Biochemist: The starting design is an antibody Fv against a regulatory protein from Nocardiopsaceae.

The target: MRSIPVDTSQMVFIAAGSPRPKVKDRQTGEIKYNADGSPMWQLKVLAQVEDNDAETLLVSFPATNAITARLGTPLTVQGLTAIPWETNGRHGVAFSASSIAPLDLRRAAE

The starting design: VH: QVQLVQSGAEVKKPGASVKVSCKGSGYTFTDAYIHWVRQAPGQRLEWIGEIRPNNGKTKYNQKFKGRVTLTVDISASTAYMELSSLRSEDTAVYYCARNERNLPPGLFYIWGQGTLVTVSS VL: DVVMTQSPLSLPVTPGEPASISCRSSQSFDELLAFWGLNWYLQKPGQSPQLLIYGVYALFSGVPDRFSGSGSGTDFTLKISRVEAEDVGVYYCMQALQIPYTFGQGTKVEIK

With each chain numbered sequentially, how does the Fv sit?

Structural biologist: Structures and effects alike come from comparing computed predictions, not from measurement. Light Leu32, Phe35 and Trp36, with heavy Pro104, cover a mostly hydrophobic target patch that includes Val12, Ile14, Leu71 and Pro74. Light Tyr54 and Phe60 lie against target Leu105, while heavy Arg52 and Lys59 form salt bridges in the acidic stretch at target Glu50 and Asp51. This design is our first reference.

Biochemist: What does heavy Asn54 to Tyr do?

Structural biologist: The asparagine, in CDR-H2, only grazes target Glu50. Predicted binding is about the same, so the reference stays. Tyrosine hydrogen-bonds to target Gln10 and Glu50, but those bonds may do little more than replace bonds to water.

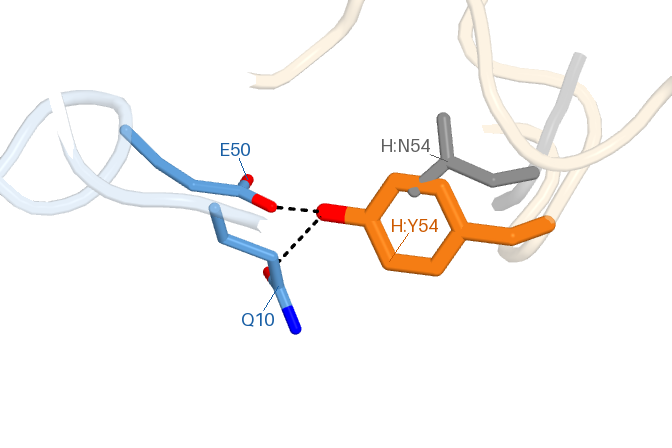
Heavy Asn54 (gray) to Tyr (orange), with target Gln10 and Glu50 in blue. Here and below, any dashes link polar atoms that lie close in one sampled model; a bond that most other predictions lack is treated as absent in the text.

Biochemist: And light Leu32 to Ile?

Structural biologist: This CDR-L1 leucine rests against target Ile14, Ala16 and Leu71. The candidate is predicted to bind much like the reference and is set aside. Isoleucine touches target Leu46 and Leu71, probably trading one set of hydrophobic contacts for a comparable one.

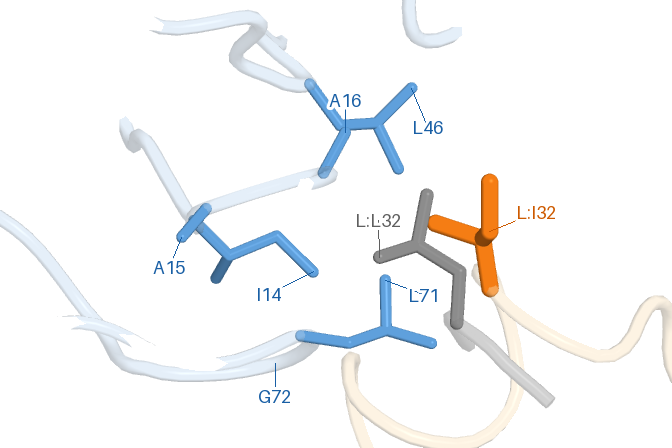
Light Leu32 to Ile, with target Ile14, Ala16, Leu46 and Leu71.

Biochemist: What about light Leu32 to Glu together with light Phe60 to Gln?

Structural biologist: Leu32 sits on that same patch, and Phe60, in CDR-L2, covers target Leu105. The pair is predicted to diminish binding and is dropped. The candidate has no reliable modelled placement. Polar groups plausibly suit these greasy surfaces poorly, but neither edit can be blamed alone.

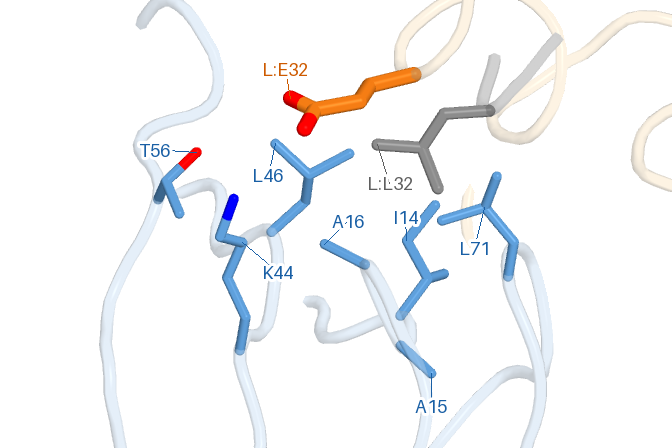
Light Leu32 to Glu, with target Ile14, Ala16, Leu46 and Leu71.

Biochemist: How about heavy Pro104 to Trp with light Ser61 to Asn?

Structural biologist: The CDR-H3 proline nestles against target Val12 and Pro74. The CDR-L2 serine touches target Arg106 and hydrogen-bonds to its backbone. This is a predicted loss, so the reference holds. The new geometry is too uncertain to explain it, though both replacements need more room.

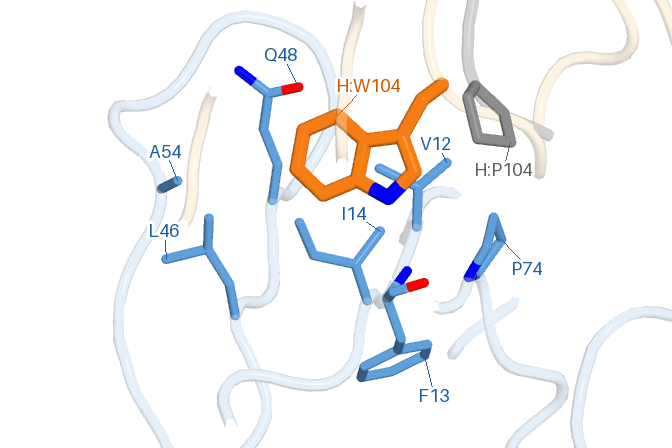
Heavy Pro104 to Trp, with target Val12, Ile14 and Pro74.

Biochemist: And heavy Pro104 to Phe alone?

Structural biologist: It replaces the same ring against target Val12 and Pro74. The candidate is predicted to bind more weakly, and proline stays. Again the contacts cannot be trusted. Both candidates with an aromatic here lose ground, which suggests that space is tight or that proline's rigidity shapes the loop.

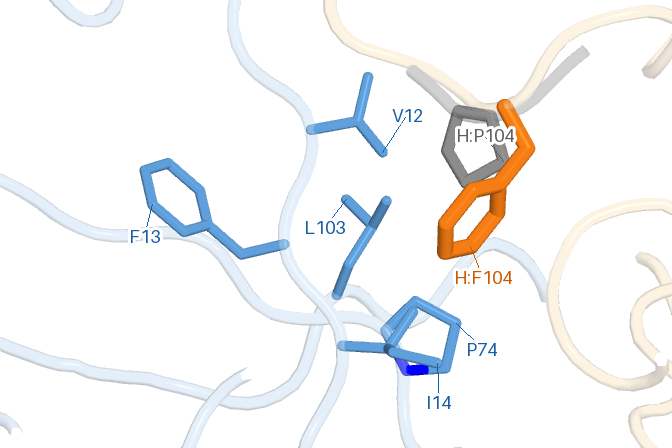
Heavy Pro104 to Phe, with target Val12, Pro74 and Leu103.

Biochemist: What happens with light Trp36 to Met?

Structural biologist: The tryptophan, in CDR-L1, contacts target Val12, Ile14 and Gln48. The edit brings a large predicted gain, and this candidate becomes the reference. Methionine lies against target Ile14 and Leu46, and its flexible chain probably fits these strand residues better than a broad, rigid ring. Elsewhere, heavy Lys57 gains a salt bridge to target Glu50 and light Tyr57 bonds to the backbone of target Leu71, while heavy Arg101 stops packing against target Gln10.

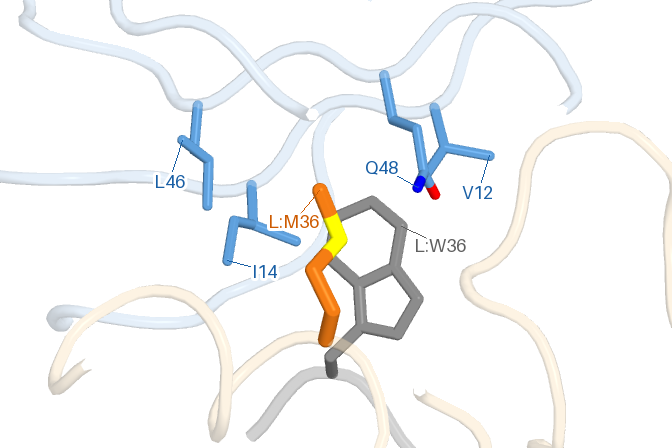
Light Trp36 to Met, with target Val12, Ile14, Leu46 and Gln48.

Biochemist: What about heavy Leu103 to Met?

Structural biologist: That CDR-H3 leucine now touches the target's own Leu103 and Leu105. Predicted binding is essentially unchanged, and the edit is not kept. Methionine holds the same contacts, so either hydrophobic chain seems to serve. Neighboring heavy Asn102 gains hydrogen bonds to the backbone of target Thr8, Ser9 and Met11, without evident benefit.

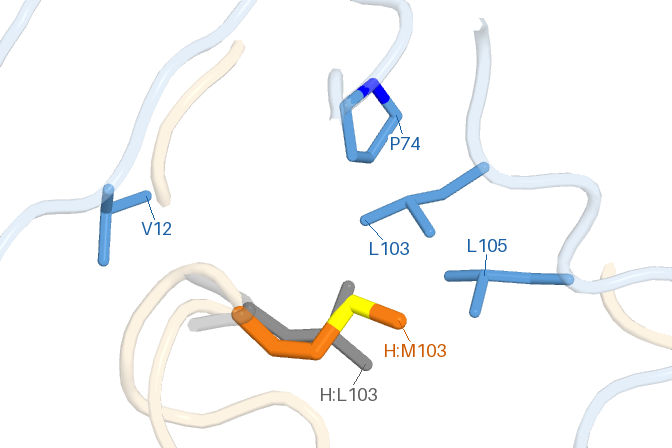
Heavy Leu103 to Met, with target Pro74, Leu103 and Leu105.

Biochemist: And heavy Asn54 to Tyr combined with heavy Tyr109 to Asp?

Structural biologist: In this reference, Asn54 just brushes target Gln10, and Tyr109, in CDR-H3, has no consistent target partner. The candidate is predicted to bind more tightly, so both edits enter the reference. Heavy Tyr54 leans on target Gln10 and hydrogen-bonds to it, Asp109 finds no lasting contact, and the heavy Asn102 bonds appear again. Both that tyrosine and those bonds appear in earlier candidates without a gain, so the cause remains unresolved.

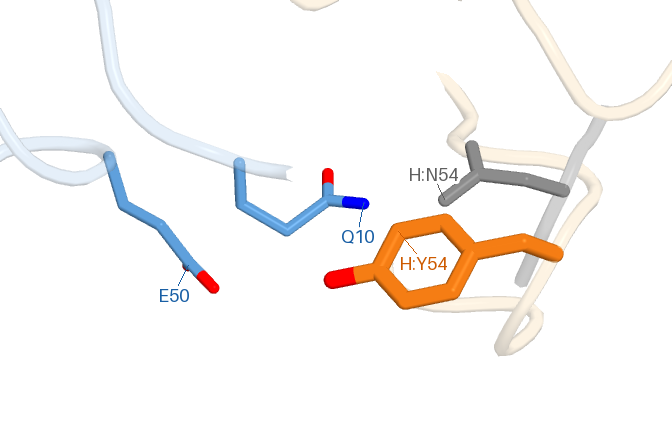
Heavy Asn54 to Tyr, with target Gln10 and Glu50.

Biochemist: How does heavy Arg101 to Tyr fare with light Leu33 to Trp?

Structural biologist: Arg101, in CDR-H3, lies against target Ser9 and bonds to its backbone. Leu33, in CDR-L1, skims target Leu46 and Ala54. The predicted loss is large, and neither edit is kept. No dependable arrangement emerges. Losing the arginine's bond or crowding in a tryptophan could each contribute, but that is conjecture.

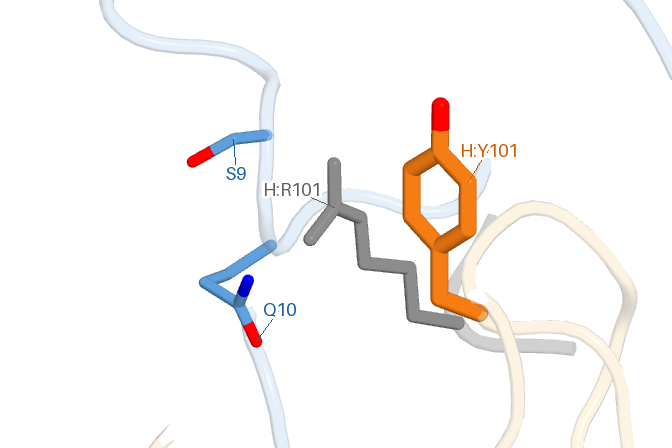
Heavy Arg101 to Tyr, with target Ser9 and Gln10.

Biochemist: What does light Ala58 to Leu do?

Structural biologist: This CDR-L2 alanine makes no persistent contact with the target. The edit is predicted to boost binding and joins the reference. Leucine reaches target Arg70 and Gly72, and heavy Leu103 adds a contact with target Pro74. The longer side chain likely covers loop surface beyond alanine's reach.

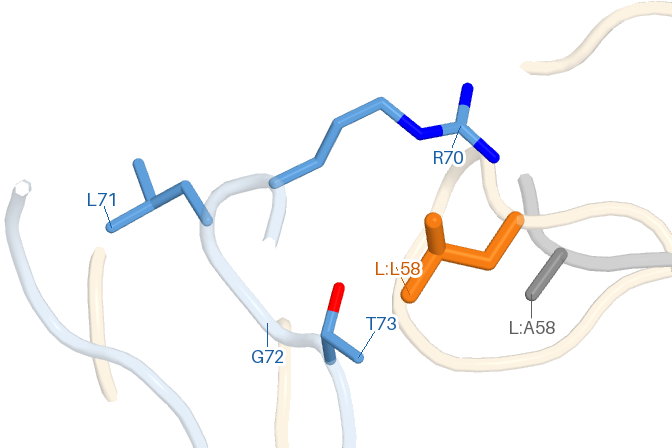
Light Ala58 to Leu, with target Arg70, Leu71, Gly72 and Thr73.

Biochemist: And heavy Arg52 to Ala with light Leu58 to Ile?

Structural biologist: Arg52, in CDR-H2, forms a salt bridge with target Glu50, and Leu58 touches target Arg70 and Gly72. This candidate is predicted to bind far more weakly, so the reference stands. Alanine loses the bridge, and isoleucine keeps only Gly72. Hydrogen bonds from heavy Tyr33 to target Gln10 and heavy Arg101 to target Ser9 also disappear, as does the contact of heavy Leu103 with target Pro74. The missing charge and the altered branching may both matter.

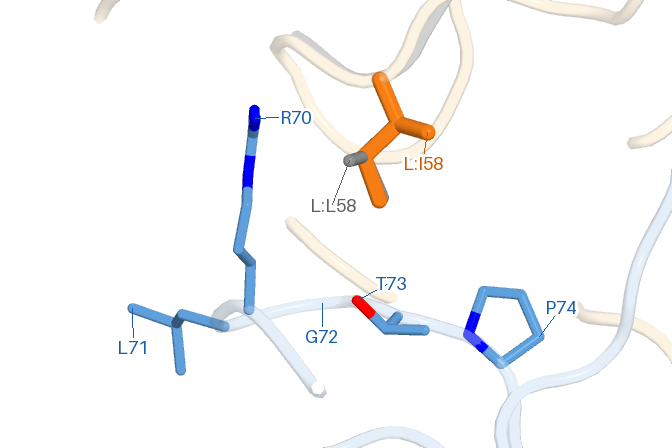
Light Leu58 to Ile, with target Arg70, Gly72 and Pro74.

Biochemist: What about heavy Lys57 to Asn?

Structural biologist: This CDR-H2 lysine also pairs with target Glu50. Predicted binding holds about level, and the reference is unchanged. Asparagine has no stable target contact, so the bridge looks dispensable, perhaps because heavy Arg52 already engages that glutamate.

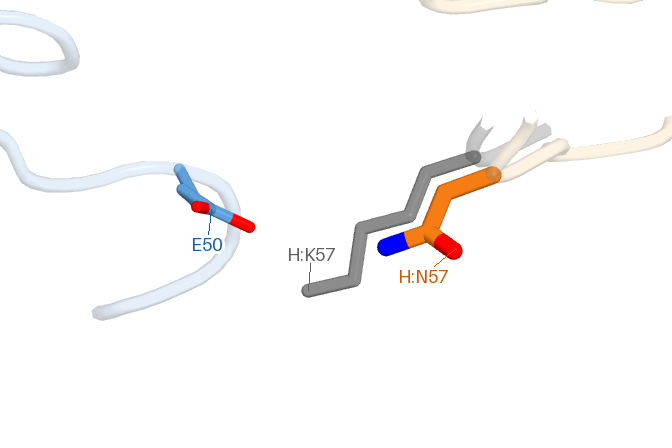
Heavy Lys57 to Asn, with target Glu50.

Biochemist: And heavy Lys57 to Ser?

Structural biologist: It starts from the same bridge to target Glu50. There is no clear predicted change, and lysine remains. Serine gives up the bridge, heavy Leu103 leaves target Pro74, and light Ser61 loses a backbone bond to target Arg107. These contacts apparently contribute little here.

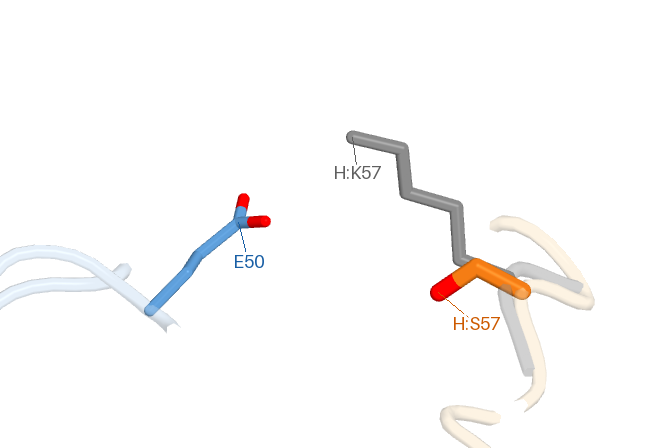
Heavy Lys57 to Ser, with target Glu50.

Biochemist: What happens with heavy Tyr54 to Lys plus light Met36 to Trp?

Structural biologist: The tyrosine rests on target Gln10, and the methionine on target Val12, Ile14 and Leu46. Together the edits are predicted to diminish binding sharply, and both are dropped. Lysine finds no steady partner, and bonds from heavy Tyr33 to target Gln10 and heavy Asn102 to target Thr8 and Ser9 vanish. Tryptophan keeps methionine's partners and adds target Gln48, so touching more need not mean fitting better. That agrees with the earlier preference for methionine, though the lysine may share responsibility.

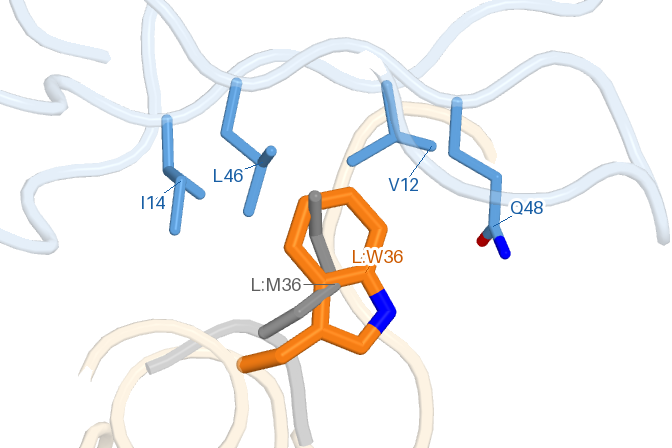
Light Met36 to Trp, with target Val12, Ile14, Leu46 and Gln48.

Biochemist: Which design comes out best overall?

Structural biologist: The one carrying light Trp36 to Met, light Ala58 to Leu, heavy Asn54 to Tyr and heavy Tyr109 to Asp. It is predicted to bind far more tightly than the start, with a confidently modelled interface.

Its sequence: VH: QVQLVQSGAEVKKPGASVKVSCKGSGYTFTDAYIHWVRQAPGQRLEWIGEIRPYNGKTKYNQKFKGRVTLTVDISASTAYMELSSLRSEDTAVYYCARNERNLPPGLFDIWGQGTLVTVSS VL: DVVMTQSPLSLPVTPGEPASISCRSSQSFDELLAFMGLNWYLQKPGQSPQLLIYGVYLLFSGVPDRFSGSGSGTDFTLKISRVEAEDVGVYYCMQALQIPYTFGQGTKVEIK

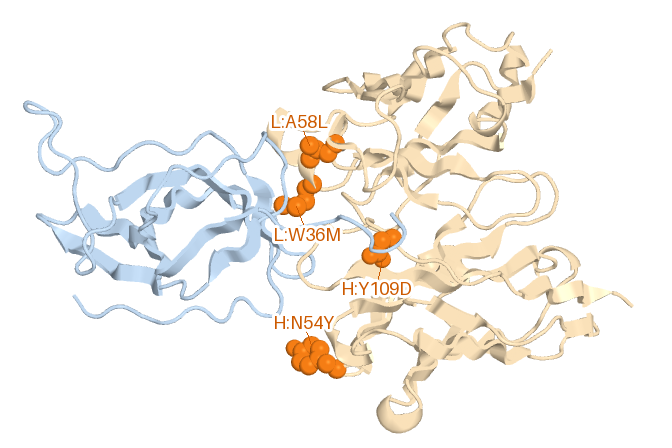
The whole final complex, with the target pale blue, the binder pale orange and side chains that differ from the start as orange spheres.

Biochemist: So what does this target want from a binder?

Structural biologist: The predictions favor well-fitted hydrophobic side chains. The clearest cases are flexible methionine at light 36, against target Val12, Ile14 and Leu46, and leucine at light 58, against target Arg70 and Gly72. They also favor keeping proline at heavy 104 and nonpolar residues at light 32, light 60 and heavy 103.

On the polar side, the favored design pairs heavy Arg52 and Lys59 with target Glu50 and Asp51, and holds the target loop from Thr8 to Met11 through heavy Tyr33, Tyr54, Arg101 and Asn102, though their individual worth is uncertain. Heavy 57 tolerates small, neutral polar residues.

The predictions argue against aromatics at heavy 104 and tryptophan at light 36. On the evidence of paired edits only, they also discourage polar replacements at light 32 and 60, extra bulk at light 33, and removing heavy Arg52 or Arg101.